# Reading a minibinder's interface with single-stranded DNA-binding protein

Our target is single-stranded DNA-binding protein, which protects exposed DNA strands during replication and repair.

Target sequence: MSVNKVILVGNVGKDPDIKYFDNGSAVANFTLATTERGYTAANGTQIPDRTEWHNIVCWRGLAKVAEQFVRKGTQVYIEGKIRSRTYDDANGVKRYVNEIYADNLELLGSRRREGEGESSYTSANESYKQPSNTSTYNSTPNVSEEDDLPF

Starting binder, 92 residues: GPVRPRVKVDSYIRPDGDGYRLAFRDVDYEVRDENGNPVPLDVRFALERRRLSKDAAEFTLRARVRFRDHELVRVARDTLRRSDGEVPLRIQ

This is the structural model for those sequences.
């Protein structure tokens, strides 16, 4: 019995790259930064921040979630497994890369105080029309006036 | 003949400080033709939040599924109160 489990909370480094395949499947790739805060040691030594970059891979349904809800700067929680692979680069040199294959994805966005910010993404809200003075179907999408979280 | 797409979303909303957290635990979708071959499909998700009070909000998760010349919309909806642990938004 063995365990291969990775748990990360961090910030996305770039918008996901999405690739679609002929059979309708998809894969999304993005980078995730985790940072250990630096500090001043008791003897006065400055210990710098340390940032580790992770290659996140989402397949199938999670790839679509990443495409639609994950952007540069989004804070996410990832559960997954580490997988290593090799490839030959343009010079024929063997390269070794670690990837985190996501099993679970939580969107932790930057929370805002009530009444601040706006959502970057909405879909049609046909079943939940507000009074006609909102005109939400053809205007800038709004989910709520009170936050800009991904829901 | 027409085939029906299988769309499964197992997600949940829970309080997170004075905000909310959306988690996707399982997202799976496929459709196959009469011969068992995969049919390309496009699934797009949207989440709407409607505030009911300072302590409660209704969340609606929509999955729009397009394949061939068909489109369907699947919906999961629930209300999260600040005192709750979590509420599921499941599509199946």
């Amino acid at each position: 019995m063995s365990v291969n489990k990775v748990i990360l909370v961090g910030n996305v480094g770039k918008d996901p790259d999405i690739k679609y395949f002929d059979n309708g499947s998809a894969v999304a790739n993005f980078t995730l930064a985790t940072t250990e805060r630096g500090y001043t040691a008791a003897n006065g030594t400055q210990i710098p921040d340390r940032t580790e970059w992770h290659n996140i891979v989402c397949w199938r349904g999670l790839a679509k979630v990443a495409e639609q809800f994950v952007r540069k700067g989004t804070q996410v929680y990832i559960e997954g497994k580490i997988r290593s692979r090799t490839y030959d680069d343009a010079n024929g040199v063997k390269r070794y890369v670690n990837e985190i294959y996501a099993d679970n994805l939580e969107l932790l966005g930057s929370r805002r105080r009530e009444g601040e910010g706006e959502s970057s993404y909405t879909s049609a809200n046909e079943s939940y029309k507000q009074p006609s003075n909102t005109s939400t179907y053809n205007s800038t999408p709004n989910v709520s006036e009170e936050d800009d979280l991904p829901f | 003949g027409p085939v029906r797409p299988r769309v499964k979303v197992d997600s949940y909303i829970r309080p997170d400080g004075d905000g909310y957290r959306l988690a996707f635990r399982d997202v799976d979708y496929e459709v196959r033709d009469e011969n068992g071959n995969p049919v390309p499909l496009d699934v797009r998700f949207a989440l709407e939040r409607r505030r009911l009070s300072k302590d409660a909000a209704e969340f609606t998760l929509r999955a729009r599924v397009r394949f061939r010349d068909h489109e369907l919309v699947r919906v999961a909806r629930d209300t999260l109160r600040r005192s709750d642990g979590e509420v599921p938004l499941r599509i199946q």

The site on the target includes a helix carrying G61, K64, V65, Q68 and F69, with R60 just before it, and a strand running from D103 to G109. Around these lie N23, G24 and a tail ending in F151.

All structures and binding effects here are computed, so however plausible they seem, they remain unmeasured predictions. Each step modifies the baseline, meaning the best design so far.

## V27Y and T60N

Binder V27, on strand 2, rests against target G61, while binder T60, on strand 4, has no stable contact. Would V27Y with T60N disrupt binding? Yes, predicted binding is severely disrupted.

No reliable pose emerges. Tyrosine may be too bulky so close to the helix, but the two effects cannot be separated.

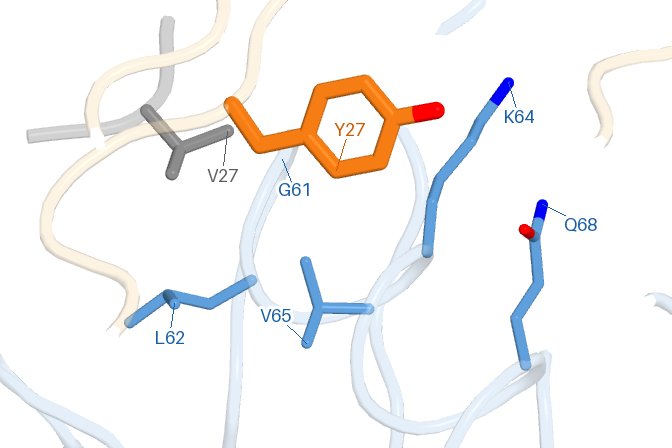
V27Y near target G61, K64 and V65, with the old side chain gray, the new one orange and target residues blue. Throughout, dashed lines are the polar contacts of just the one model drawn; the text follows the consensus of the predictions, so the two can differ.

## Y29M and R50L

Binder Y29, on strand 2, lies against target G61 and K64; binder R50, on strand 3, has no lasting partner. Are Y29M and R50L tolerated together? No, much of the predicted affinity is lost.

The binder cannot be placed with confidence. Losing the aromatic ring is a possible cause, though R50L may contribute.

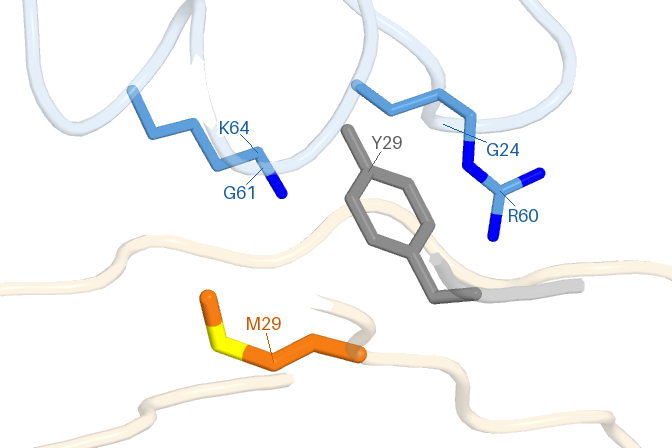
Y29M beside target G24, R60, G61 and K64.

## Y12N and E48S

Neither Y12 on binder strand 1 nor E48 on strand 3 touches the target consistently. Do Y12N and E48S, may I ask, loosen the hold? Yes, the modelled hold is reduced.

Again the pose is uncertain, so contacts offer no explanation. The starting design remains the baseline.

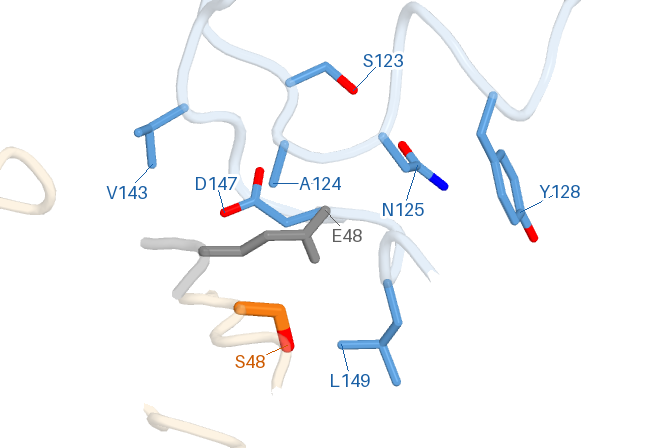
E48S with target residues including Y128, D147 and L149.

## R62I

Binder R62, on strand 4, only grazes target E126. Would you expect R62I to improve on the baseline? No, the two are predicted to be roughly equal.

Isoleucine finds no partner, and in a shifted pose binder R51 meets target F151. The original contact probably matters little, and the baseline stands.

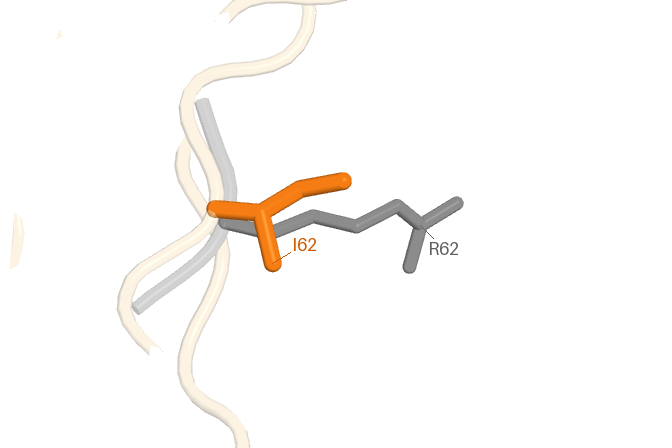
R62I, with the old binder overlaid on the new pose and no target residue near enough to draw.

## P38H

Binder P38, in a loop, brushes target N23. Should P38H be avoided? Not necessarily; its computed effect is neutral.

Histidine presses against N23 and hydrogen-bonds to its backbone. That gain may be offset by losing proline's rigidity, and the substitution is not carried forward.

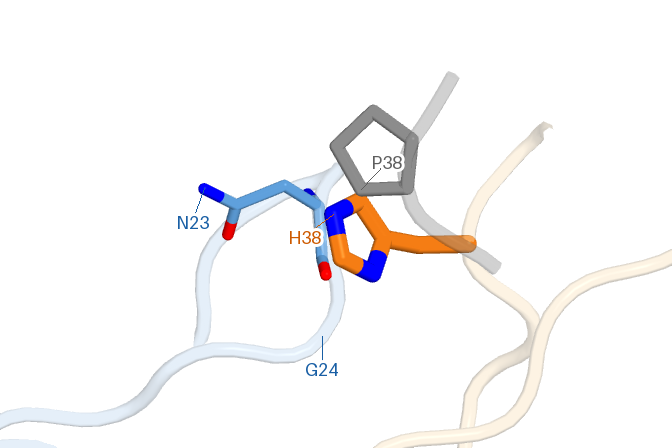
P38H beside target N23 and G24.

## P15A

Binder P15 sits in strand 1 without a stable target contact. Would P15A disrupt binding? No, it enhances predicted binding.

Alanine nestles against target F151, and the adjusted pose brings binder R44 onto target Q68. A small nonpolar group suits the phenyl ring, and restoring a backbone NH may also regularize the strand. P15A joins the baseline.

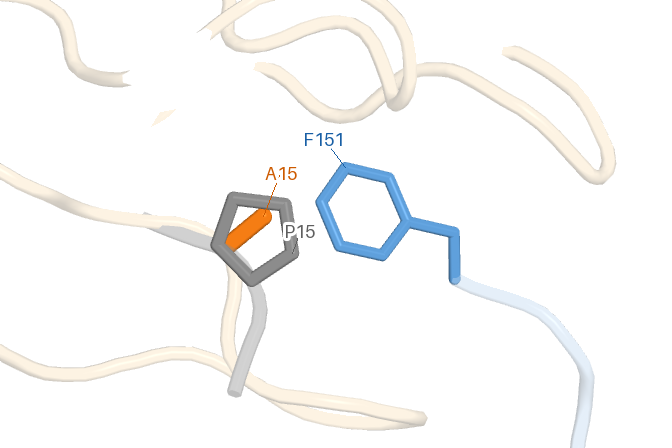
P15A beside target F151.

## R82K

Binder R82, in a loop, leans on target F151. Is R82K tolerated without loss of affinity? No, predicted affinity falls.

Lysine keeps the charge but loses the contact, and binder R25 leaves target N104. Arginine's flat guanidinium group may suit an aromatic ring better than lysine's amine does.

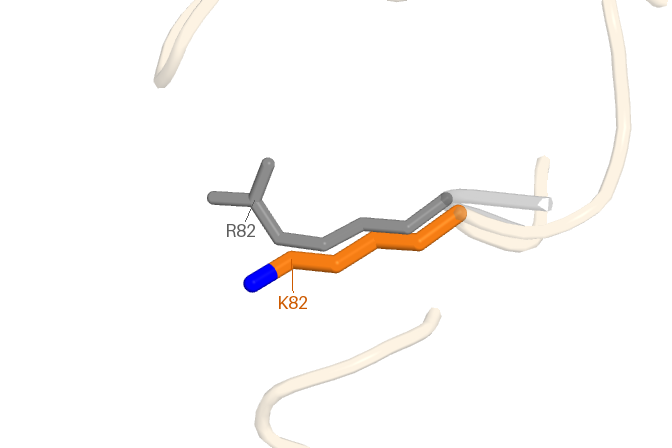
R82K, with the old binder superimposed on the new pose and no target residue in range.

## R51S

Binder R51, on strand 3, forms a salt bridge with target D147 and touches L149 and F151. Does R51S reduce how well the binder holds on? Yes, the hold is predicted to weaken.

Serine keeps none of these contacts, and the binder adopts a different pose. The side chain is probably too short to reach the target's tail, so R51 stays.

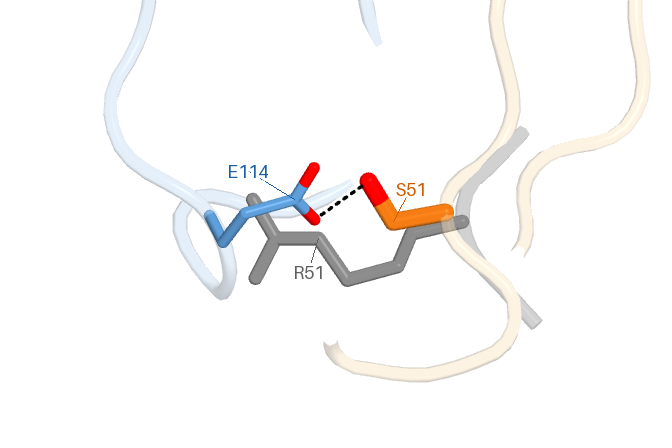
R51S with target E114, the old binder overlaid on the new pose.

## R21E

Binder R21, on strand 2, lies across target E106 and L108 and pairs its charge with E106. Could you tell me whether R21E is predicted to beat the baseline? No, it is a setback.

Glutamate still touches L108 and hydrogen-bonds to the backbone of target G109, but it sits near the equally negative E106. Repulsion is the likely cost. Binder R44 also trades target Q68 for a salt bridge with E67.

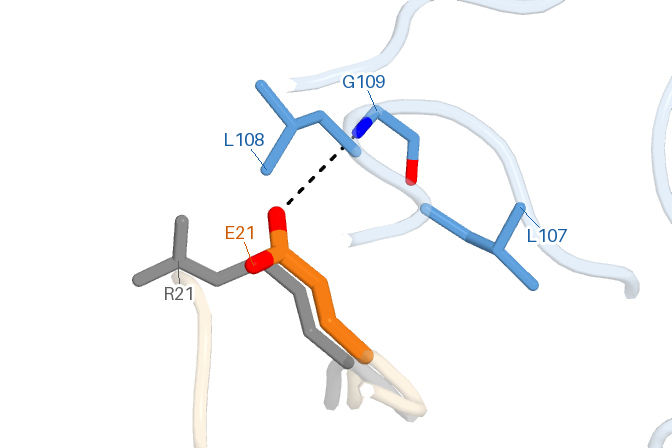
R21E near target L107, L108 and G109, the old binder overlaid on the new pose.

## L41P and R51S

Binder L41, in a loop, has no settled contact, while R51 engages target D147, L149 and F151. Should L41P with R51S be avoided? No, the pair greatly boosts predicted binding.

Serine again touches nothing consistently, but the backbone of P41 hydrogen-bonds to target K64. Binder Y29 gains packing and a hydrogen bond at target G24, and binder V27 reaches target V65. K64 loses both its salt bridge with binder D42 and its unfavorable proximity to binder R44.

Since R51S alone does harm on the same baseline, the gain points to proline, which may shape the loop to fit the helix. Both substitutions enter the baseline.

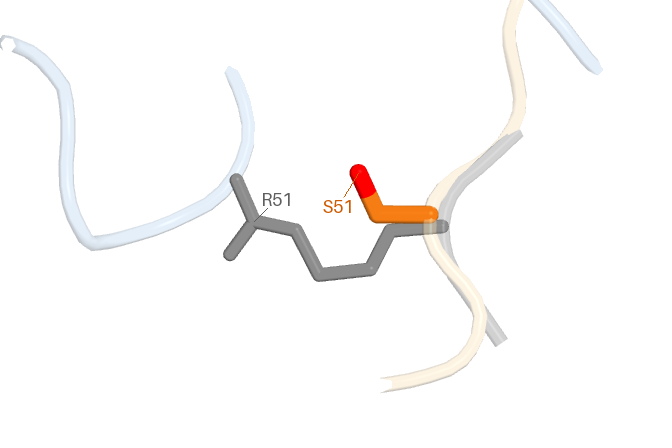
R51S, with the old binder laid over the new pose and no target residue near enough to draw.

## Y29E

Binder Y29 now touches target G24, R60, G61 and K64, with hydrogen bonds to the G24 backbone and, through its own backbone, to R60. Would Y29E disrupt binding? Yes, predicted binding suffers badly.

Glutamate offers only a salt bridge with K64, while binder V27, V43 and F45 lose packing against the helix. A charge pair apparently cannot replace the ring's broad surface.

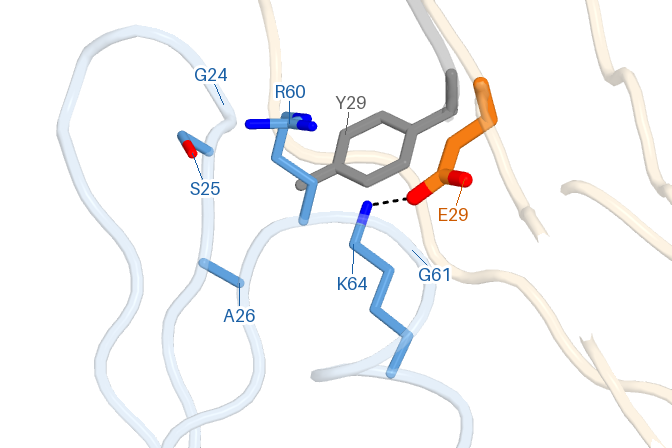
Y29E among target G24, R60, G61 and K64.

## D28Y and R66V

Binder D28, on strand 2, forms a salt bridge with target R60; binder R66, on strand 4, has no regular partner. Does affinity survive D28Y with R66V intact? No, computed affinity declines.

Neither new residue engages the target, and binder Y29 and P41 lose their backbone hydrogen bonds to target R60 and K64, respectively. The missing salt bridge is a reasonable suspect, but neither substitution is tested alone.

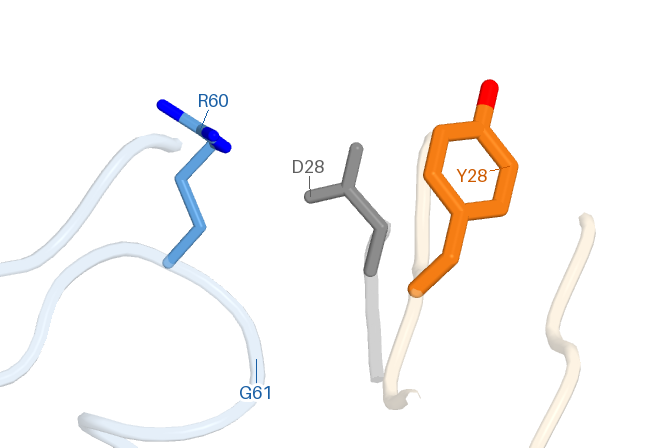
D28Y beside target R60 and G61.

## Y29M

Return to binder Y29, which spans target G24, R60, G61 and K64. Does Y29M alone, if I may ask, loosen the hold? Yes, the predicted hold is far weaker.

Methionine touches only K64, and binder V27 and F45 lose packing on target V65 and K64, respectively. As with glutamate, a flexible chain seems a poor substitute for a flat ring with a hydroxyl.

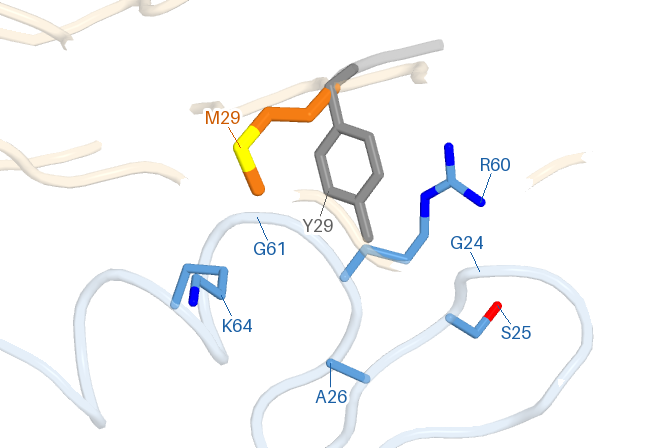
Y29M among target G24, A26, R60, G61 and K64.

## P41Q

In its loop, binder P41 accepts a backbone hydrogen bond from target K64. Would you call P41Q a likely improvement on the baseline? No, it is predicted to be much worse.

Glutamine merely skims target G24. K64 instead bonds with binder D42 and the V43 backbone, while binder V27, Y29 and V43 lose packing. Proline's constrained backbone probably supports the better arrangement.

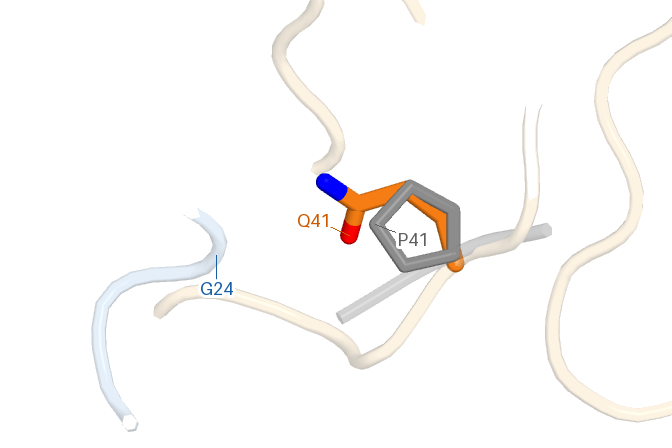
P41Q near target G24, the old binder overlaid on the new pose.

## E86R

Binder E86, on strand 6, makes no persistent target contact. Should E86R be avoided? No, it boosts modelled binding.

Arginine makes none either, but the pose shifts. Binder R21 exchanges its salt bridge with target E106 for a hydrogen bond to the L108 backbone, binder L47 meets target F151, and binder V27 leaves target V65. Direct contacts do not explain the gain, though distant attraction to acidic target residues might. E86R joins the baseline.

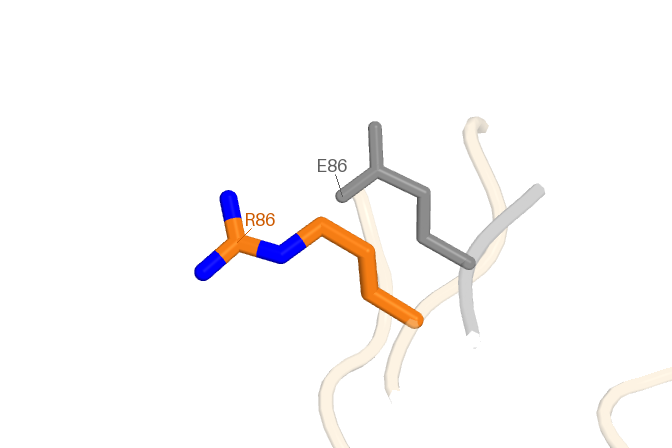
E86R, with no target residue close enough to draw.

## P5M

Binder P5 lies in a loop with no lasting target contact. Would P5M disturb binding? Yes, predicted binding drops sharply.

Methionine gains no partner. Binder R21 reverts to its salt bridge with target E106, and binder D28 and Y29 lose packing on target R60 and G24, respectively. The cause looks indirect, perhaps a loss of backbone rigidity.

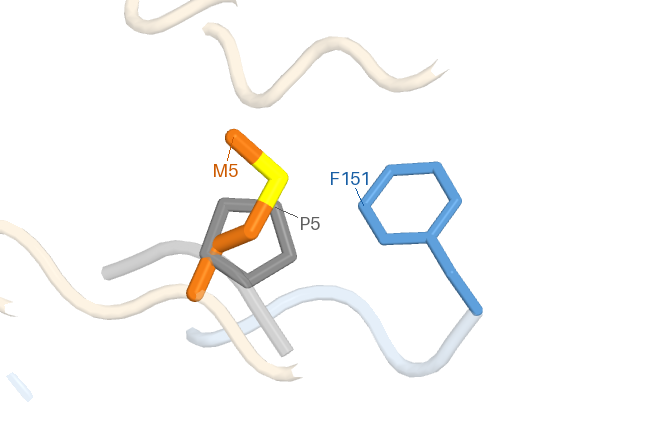
P5M with target F151, the old binder superimposed on the new pose.

## P41A

Consider again binder P41 and its backbone bond to target K64. Is the compact P41A tolerated without loss of affinity? No, predicted affinity is lower.

Alanine only brushes target G24, and binder Y29 loses its hold there. Binder D42 pairs with K64 again but approaches the negative target E67. Leucine, glutamine and alanine all trail proline, suggesting that backbone geometry matters more than size.

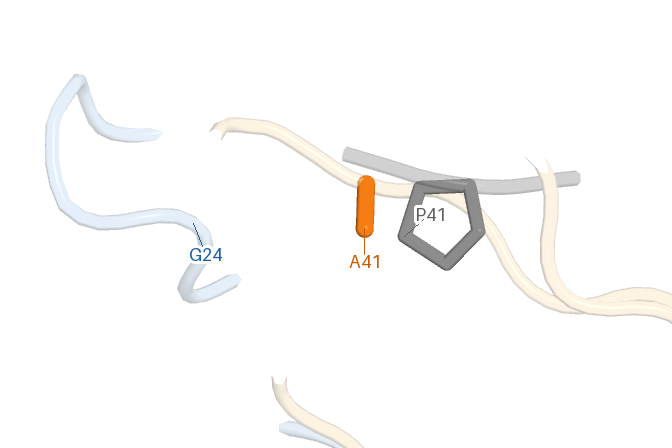
P41A beside target G24.

## Y12E and P38N

Binder Y12, on strand 1, lightly touches target N104 and E106, and binder P38 rests on target N23. Do Y12E and P38N reduce the binder's hold? Yes, the computed hold is greatly reduced.

Asparagine retains the N23 contact, while glutamate has no stable partner. Among other rearrangements, binder R21 and V27 lose hydrogen bonds to the backbones of target L108 and G61. Added negative charge near E106 may be responsible, but P38N cannot be excluded.

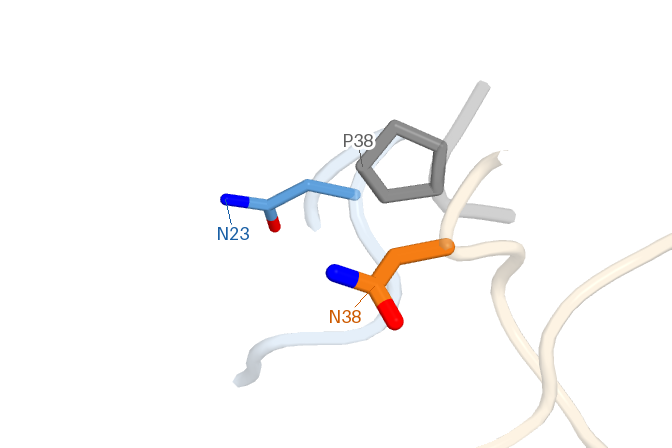
P38N beside target N23.

## What this target wants from a binder

The best design carries P15A, L41P, R51S and E86R. It is predicted to bind far better than the start, with a confidently modelled interface.

Final sequence: GPVRPRVKVDSYIRADGDGYRLAFRDVDYEVRDENGNPVPPDVRFALERRSLSKDAAEFTLRARVRFRDHELVRVARDTLRRSDGRVPLRIQ

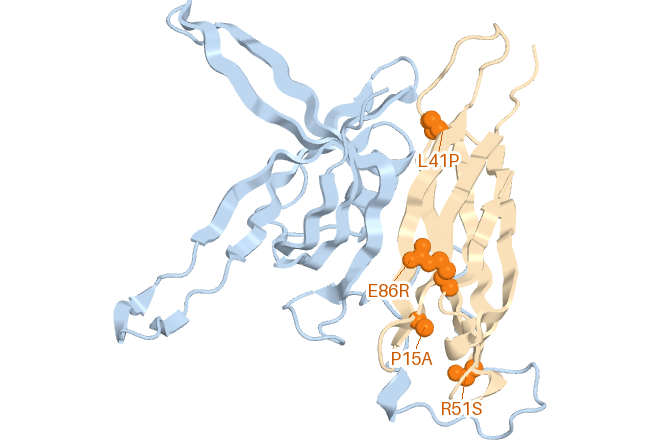
The whole final complex, with the target pale blue, the binder pale orange and side chains that differ from the start as orange spheres.

The predictions favor an interface built on binder strand 2. Its L22 and F24 pair backbone to backbone with target L107 and L105, and F24 joins binder F45 in covering the nonpolar target V65 and F69. These positions are never substituted, so their importance is inferred from structure alone.

The clearest preferences are for tyrosine at binder position 29, spanning target G24 and the helix, and proline at binder position 41, beside target K64. The predictions also favor arginine at binder position 21 near target E106 and, less certainly, aspartate at binder position 28 opposite target R60. Elsewhere on the binder, they prefer alanine to proline at 15, arginine at 82 and 86, and proline at 5. S51 is carried along without evidence of a benefit of its own.

They argue against trading Y29 for a flexible chain, placing an acid beside target E106, or replacing binder P5 or P41. An added salt bridge or hydrogen bond is no guarantee of better predicted binding, especially when the packing around it is lost.